Researcher: The target is an HPt domain-containing protein from unclassified Betaproteobacteria.

Target sequence: MRMKIRLEVEPSLKELVPDFLENRRRDLERMRQALQAGDLAAIRDVGQNIRCFSRVYGFDDLTALGEEIRCAADECSTMRIVSLQGKLADYLSRVEIG

Starting minibinder: MPSGRPLTDEELEEIVDRVVRRLARKSPALTEAILANLYRMGRRFLRVGRAEGEPLDDPEEVEAEVERFLSDAAAEALDAARRRQ

Structure prediction before any mutation:
């Protein structure tokens, strides 16, 4: 049984969190496709996007993941990108809106 | 190169309002509810930047940053709305 990650968010943004999460799942798919294509610039853009939106919502763990993805792309570290892809997929599968 | 003084809260609010109004004109599909949330997100974007030490002292630079962020946020909101049809 995997522990769920409960997201806390400012009440005025709470109704937007389902769409926010769906957009992050689409970012994960973009990351997978970019990695298969060797498109490190696209992976960097995904990391930046995740970081920027997540910090506004106050989701610190997801913000940190986005920053790690961006840094791994800048370093051209394919092994780290694959690892971070797995971490992002796991994180997104475990979240629920509190 | 010299920066100006830090922008006042009033000036920052006017930047966010100007950007949101521009987005509303460019995309009539943005509902009043989405626009209200974009305004709220823009204010929070600047609050987070200031808390992290950004000087927020060049109005053109600040407006460009806000517009870039809110343009992306608007695009995501429209995509989400299309998915719900």
């Amino acid at each position: 049984m995997r522990m769920k990650i409960r997201l806390e968010v400012e009440p005025s943004l709470k109704e937007l969190v389902p769409d926010f999460l769906e957009n992050r799942r689409r970012d994960l798919e973009r990351m997978r496709q970019a990695l298969q294509a060797g498109d490190l610039a696209a992976i960097r853009d995904v990391g930046q996007n995740i970081r920027c939106f997540s910090r506004v919502y106050g989701f610190d763990d997801l913000t940190a993941l986005g920053e790690e993805i961006r840094c791994a792309a800048d370093e051209c570290s394919t092994m780290r990108i694959v690892s971070l892809q797995g971490k992002l997929a796991d994180y997104l599968s475990r979240v629920e809106i509190g | 190169m010299p920066s100006g003084r830090p922008l006042t809260d009033e000036e920052l609010e006017e930047i966010v309002d100007r950007v949101v109004r521009r987005l509303a004109r460019k995309s009539p599909a943005l509902t009043e509810a989405i626009l209200a949330n974009l305004y709220r997100m823009g204010r929070r974007f600047l609050r987070v930047g200031r808390a992290e030490g950004e000087p927020l002292d060049d109005p053109e630079e600040v407006e460009a940053e806000v517009e870039r962020f809110l343009s992306d946020a608007a695009a995501e909101a429209l995509d989400a709305a299309r998915r719900r049809q």

Modeller: Every structure and binding outcome here is a computational prediction, not a measurement.

Researcher: With the starting design as the reference, what does Phe45→Met in the binder do?

Modeller: It comes out far behind in the prediction. Phe45, on the binder's second helix, rests against target Val56, and with methionine no reliable complex emerges. A flexible chain may be a poor substitute for the broad, rigid ring.

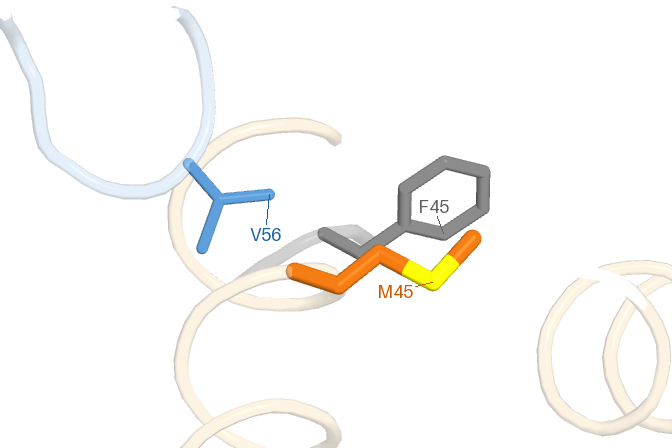
Phe45→Met beside target Val56, with the old side chain gray, the new one orange and the target blue. These views use one predicted model apiece and draw its polar contacts as dashes; the text counts only contacts that most of the models share.

Researcher: What about Asn37→His/Glu52→Gly/Ala73→Gln/Arg84→Pro?

Modeller: That candidate is predicted to impair binding severely. In the reference, Asn37 and Ala73 lie against target Leu16 and Phe53, while Glu52 and Arg84 form salt bridges with target Arg55 and Asp19. The candidate has no dependable pose. It removes those charges and introduces glycine and proline, both poor helix formers, but no one substitution can be blamed.

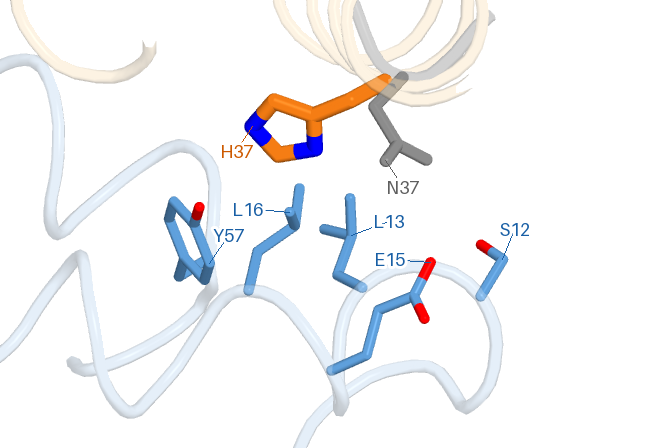
Asn37→His overlaid on the reference pose, near target Leu13, Glu15 and Leu16.

Researcher: And Arg40→Gln/Arg44→His/Ala73→Gly/Arg83→Glu?

Modeller: The set is computed to be strongly unfavorable. Binder Arg40 grazes target Ser12, and Arg44 pairs with target Glu10 and hydrogen-bonds to the Val56 backbone. On the third helix, Ala73 meets target Phe53 and Arg83 hydrogen-bonds to target Asn23. The candidate's placement is uncertain, so I cannot tell which change matters.

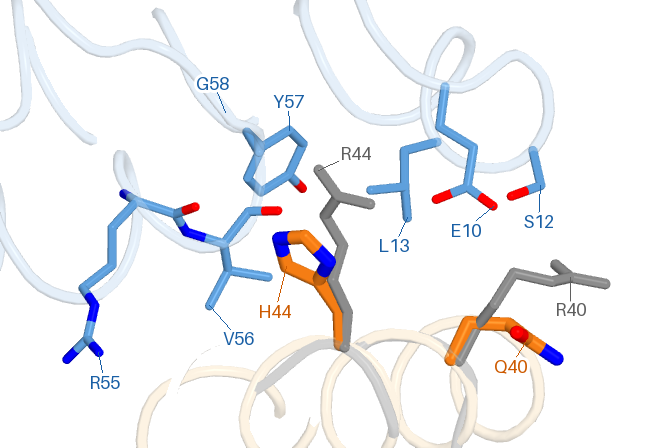
Arg44→His and Arg40→Gln overlaid on the reference pose, near target Glu10, Ser12 and Val56.

Researcher: How does Glu10→Arg on the binder's first helix fare?

Modeller: It comes out ahead in the prediction and becomes the reference. Neither side chain has a lasting contact with the target, so the interface does not explain the gain. The charge reversal might act through the binder's own fold or overall charge.

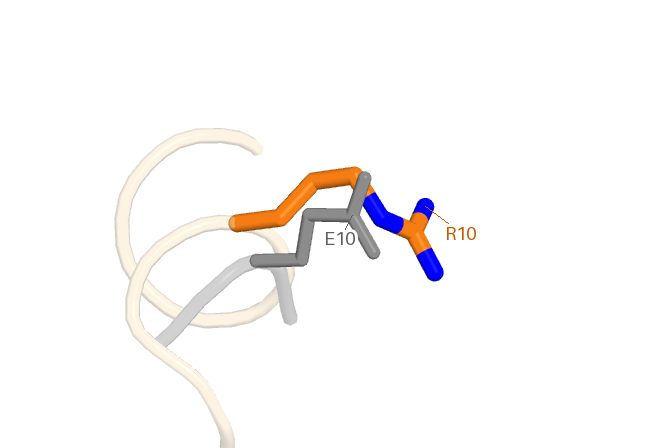
Glu10→Arg in the binder, with no target residue near enough to draw.

Researcher: What happens with Ala33→Gln?

Modeller: Predicted binding is badly impaired. Ala33, on the second helix, has no regular partner on the target. Glutamine brushes target Glu15, and binder Val48 settles against target Arg55. These added contacts do not account for the drop.

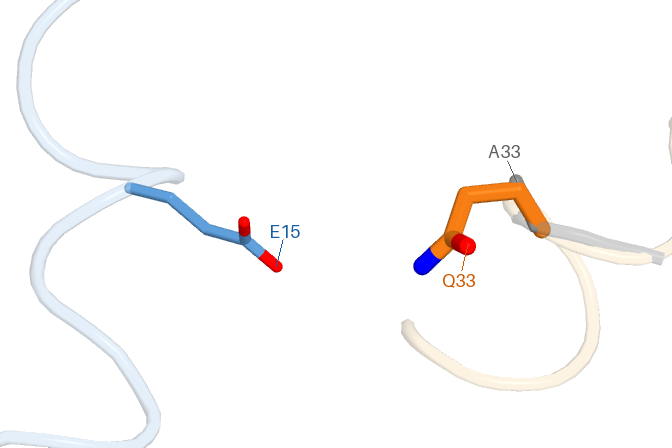
Ala33→Gln beside target Glu15.

Researcher: And Arg40→Lys/Arg44→Leu/Phe69→Leu/Glu76→Leu?

Modeller: This candidate falls well behind in the prediction. In the current reference, Arg40 and Arg44 pair with target Glu15 and Glu10, and Phe69 covers target Phe53 and Val56. Glu76, on the third helix, hydrogen-bonds to target Asn23 and Asn49 and forms a salt bridge with Arg24. Leucine cannot supply such polar bonds, which may contribute, though without a trustworthy pose the cause stays open.

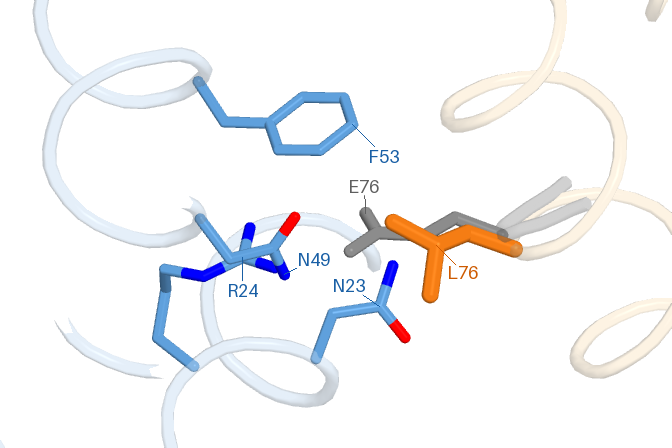
Glu76→Leu overlaid on the reference pose, among target Asn23, Arg24, Asn49 and Phe53.

Researcher: What does Val48→Ala do?

Modeller: It is computed to be very unfavorable. Val48, on the second helix, only lightly touches target Arg55 and Val56, yet alanine leaves the complex poorly defined. So slight a contact hardly explains this, although valine's branched side chain may also support neighboring binder residues.

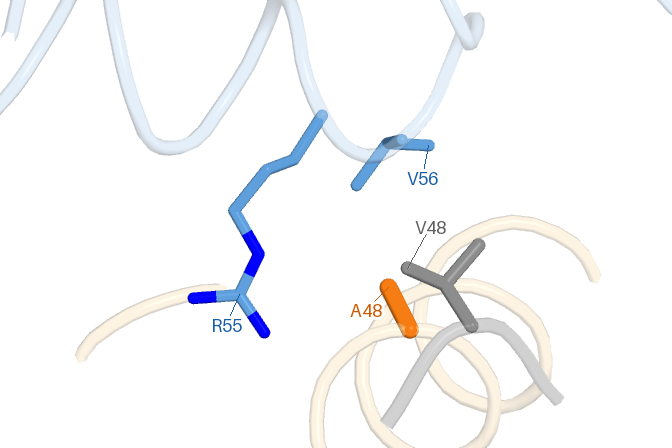
Val48→Ala beside target Arg55 and Val56.

Researcher: And Glu54→Ile?

Modeller: The prediction puts it far behind. Glu54 sits in the loop after the second helix and forms a salt bridge with target Arg55. With isoleucine no clear binding arrangement appears, plausibly because a hydrocarbon side chain cannot balance that positive charge.

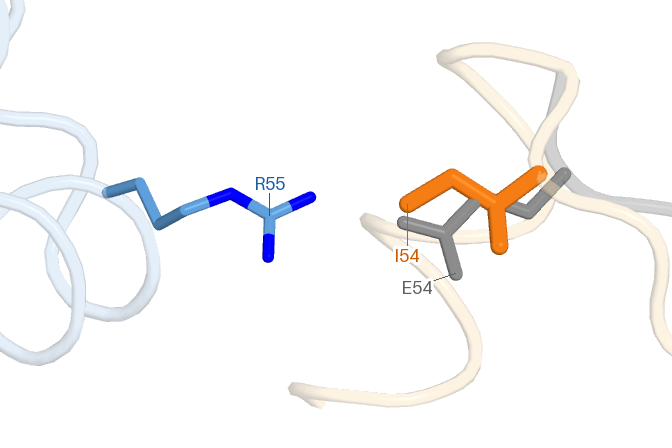
Glu54→Ile overlaid on the reference pose, next to target Arg55.

Researcher: How about Asp17→Glu/Arg21→Ala/Gly49→Ala/Asp72→Asn?

Modeller: Together they are predicted to improve binding, and all are carried into the reference. Positions 17 and 21, on the first helix, stay clear of the target. Ala49 skims target Arg55 as glycine did, and Asn72 lies against target Phe53 as aspartate did. Alanine may steady the second helix, and a neutral amide may suit the aromatic ring better, but unchanged contacts leave the credit unassigned.

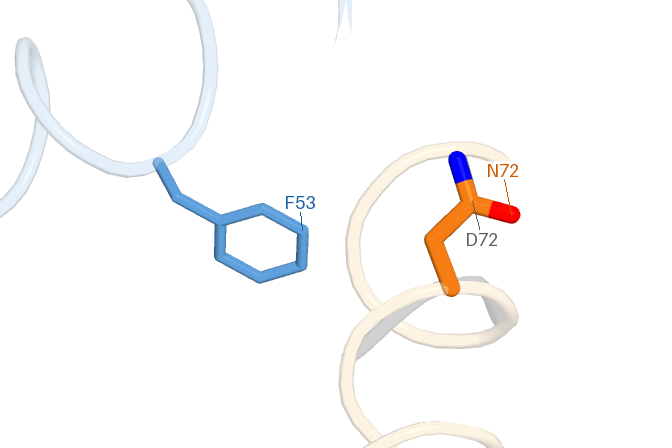
Asp72→Asn beside target Phe53.

Researcher: What comes of Arg40→Lys/Glu54→Trp/Glu76→Ile/Arg83→Asp?

Modeller: Binding is predicted to suffer heavily. The reference uses Arg40, Glu54 and Glu76 for salt bridges to target Glu15, Arg55 and Arg24. Aspartate at 83 could in principle relieve the like-charge pairing with target Arg26, but the candidate finds no convincing pose. Losing both glutamates may outweigh any such benefit.

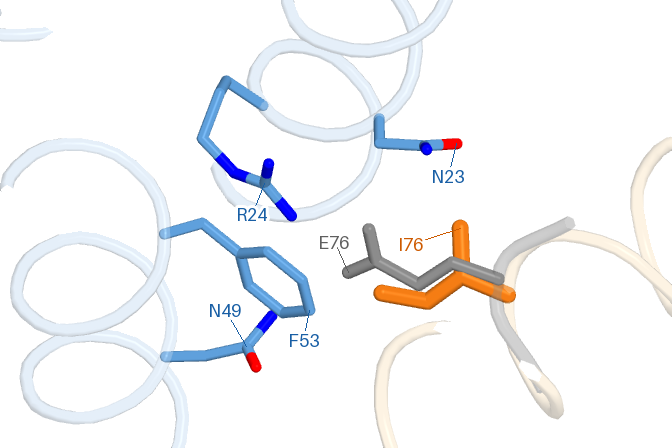
Glu76→Ile overlaid on the reference pose, among target Asn23, Arg24, Asn49 and Phe53.

Researcher: And Met41→Ile/Arg44→His/Glu76→Val/Ala80→Asn?

Modeller: That combination is computed to be highly unfavorable. Met41 lies against target Leu16 and Phe53, Arg44 spans target Glu10, Leu13 and Val56, and Glu76 makes its polar bonds, while Ala80 has no stable contact. The new pose is unresolved. Again a nonpolar residue replaces Glu76, but never on its own.

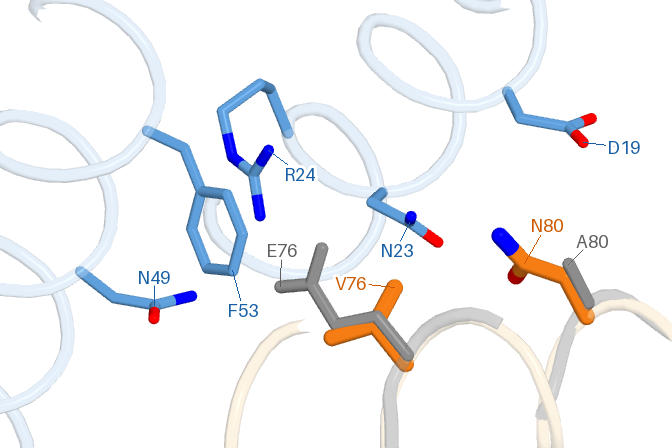
Glu76→Val and Ala80→Asn overlaid on the reference pose, near target Asp19, Asn23, Arg24 and Phe53.

Researcher: What about Asn37→Trp/Met41→His/Phe45→Trp/Asp79→Glu?

Modeller: It lands far behind in the prediction. The interface rearranges: binder position 37 moves from target Leu16 to Phe53, position 41 trades Leu16 and Phe53 for Tyr57, and Trp45 stays on Val56. Position 79, previously unengaged, pairs with target Arg26. Binder Glu65 and Asn72 gain hydrogen bonds to target Gln48 and Asn49, and Phe69 shifts from target Val56 to Cys52. Meanwhile the salt bridges from Arg40 and Glu54 disappear. The bulkier rings may push the binder into a poorer fit that the new bonds cannot offset.

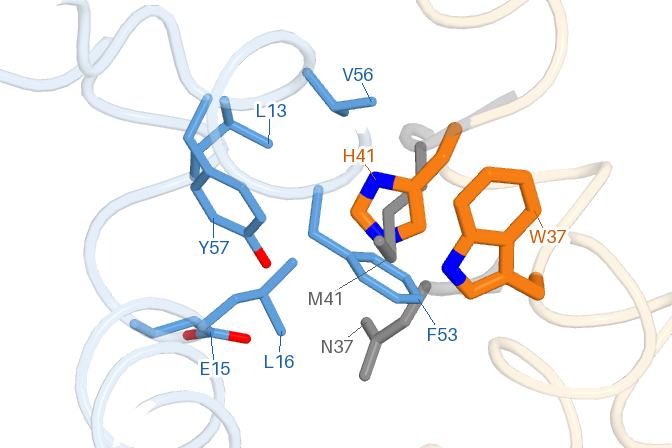
Met41→His and Asn37→Trp near target Leu16, Phe53, Val56 and Tyr57.

Researcher: How does Arg40→His fare?

Modeller: It is predicted to impair binding greatly. From the second helix, Arg40 hydrogen-bonds to the backbone of target Ser12 and pairs with Glu15. Histidine keeps no consistent target contact, probably because it is shorter and mostly uncharged.

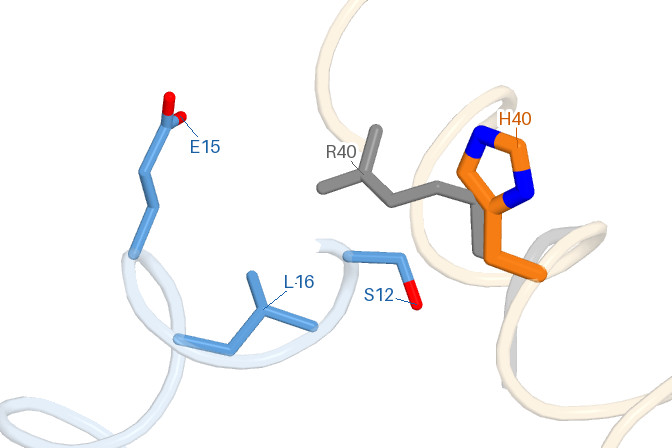
Arg40→His near target Ser12, Glu15 and Leu16.

Researcher: And Glu52→Asp/Phe69→Tyr/Glu76→Met/Arg83→Glu?

Modeller: The candidate trails by a wide margin in the prediction. It shortens the acid that reaches target Arg55, adds a hydroxyl to the ring on target Phe53 and Val56, removes Glu76's charge and reverses the charge beside target Arg26. No credible complex forms in the model, and these effects cannot be separated.

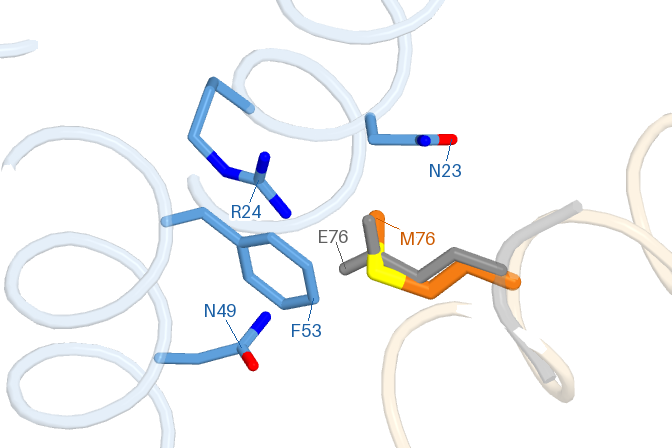
Glu76→Met overlaid on the reference pose, among target Asn23, Arg24, Asn49 and Phe53.

Researcher: What does Arg44→Tyr do?

Modeller: It is computed to be favorable, and the reference now takes Tyr44. Arginine's salt bridge with target Glu10 and its contacts with Val56 are gone. Tyrosine instead lies against target Glu10 and Leu13 and hydrogen-bonds to Ser12. Binder Arg40 also gains contact with Leu13, while Met41 lets go of Leu16. A large ring with a polar tip seems to suit this mixed surface. Histidine and leucine lack that combination, though they appear here only alongside other substitutions.

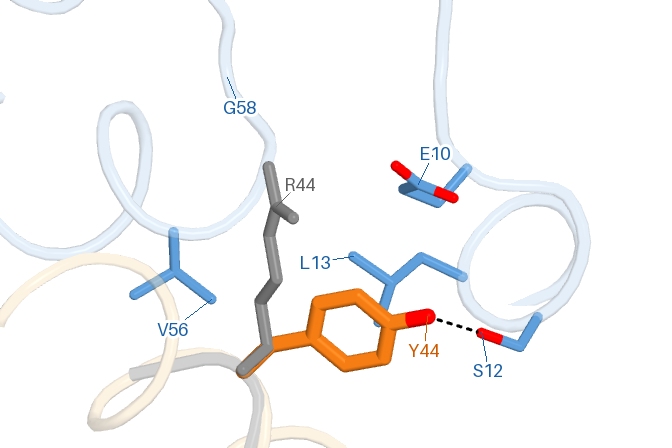
Arg44→Tyr near target Glu10, Ser12, Leu13 and Val56.

Researcher: What about Arg40→His on this new reference?

Modeller: Once more it comes out far behind in the prediction. Arg40 now rests on target Ser12 and Leu13 as well as bonding to the Ser12 backbone and Glu15. With histidine the binder has no assured position, which again suggests a need for arginine's reach and charge.

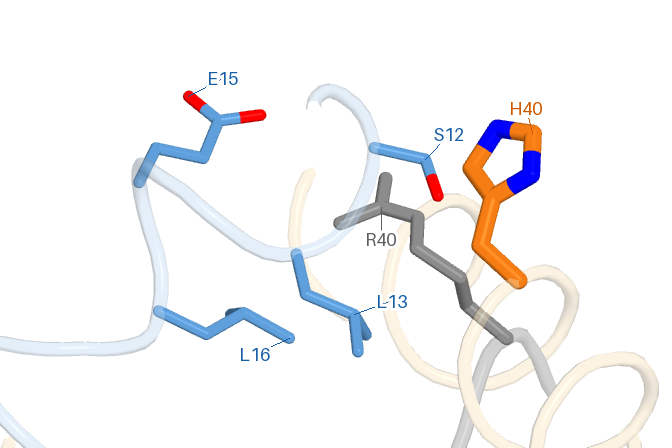
Arg40→His overlaid on the reference pose, near target Ser12, Leu13, Glu15 and Leu16.

Researcher: And Val48→Gln/Glu52→Arg/Glu54→Phe/Asn72→Gln?

Modeller: These are predicted to impair binding sharply. In the reference, Val48 lies against target Arg55 and Val56, Glu52 and Glu54 both pair with Arg55, and Asn72 meets target Phe53. The candidate's pose is unreliable. Removing both acids and placing a positive charge near Arg55 is a plausible cause, though not an isolated one.

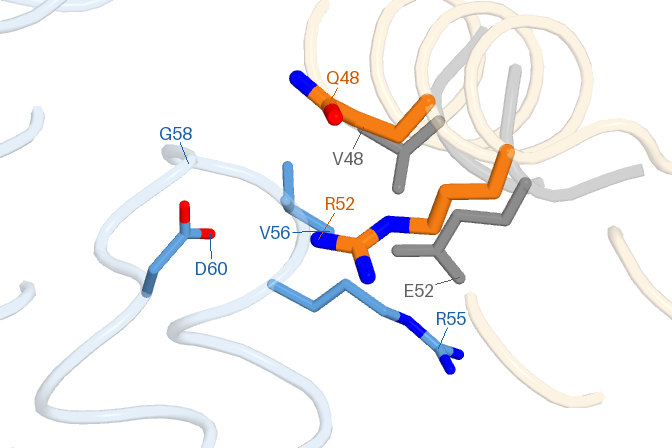
Val48→Gln and Glu52→Arg near target Arg55, Val56 and Asp60.

Researcher: Which design is best overall?

Modeller: The one carrying Glu10→Arg/Asp17→Glu/Arg21→Ala/Arg44→Tyr/Gly49→Ala/Asp72→Asn. It comes out far ahead of the start in the prediction, with a confidently modelled interface.

Final sequence: MPSGRPLTDRELEEIVERVVARLARKSPALTEAILANLYRMGRYFLRVARAEGEPLDDPEEVEAEVERFLSNAAAEALDAARRRQ

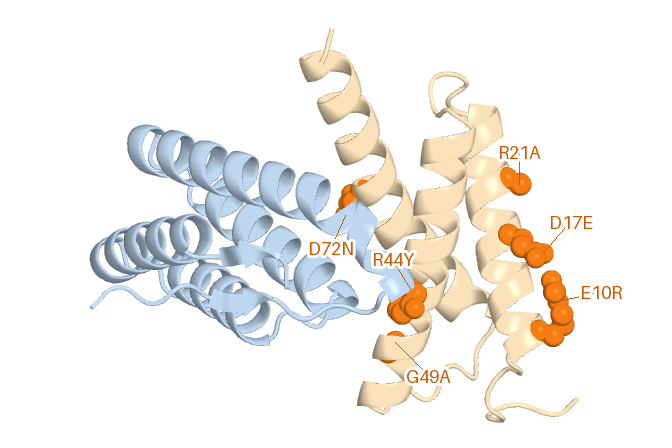
The final complex, with the target pale blue, the binder pale orange and side chains that differ from the start as orange spheres.

Researcher: What does this target want from a binder?

Modeller: The predictions favor a largely nonpolar center ringed by matched polar groups, presented from the second and third helices. Binder Met41, Phe45, Val48, Phe69, Asn72 and Ala73 cover target Phe53 and Val56, and Asn37 meets Leu16. Around target Ser12, Leu13 and Glu15, they favor a long, positive arginine at binder position 40 and tyrosine's ring and hydroxyl at 44. Target Arg55 is matched by acidic Glu52 and Glu54. Binder Glu76 serves target Asn23, Arg24 and Asn49, while Arg83 lies against target Arg26 and Arg84 pairs with Asp19.

Single substitutions argue against methionine at 45, alanine at 48, histidine at 40, isoleucine at 54 and glutamine at 33. Nonpolar residues at 76 and bulkier rings across 37, 41 and 45 also look unfavorable, though that evidence comes only from combinations. The predictions reward fit and charge matching over simply adding contacts, and even positions away from the target can matter.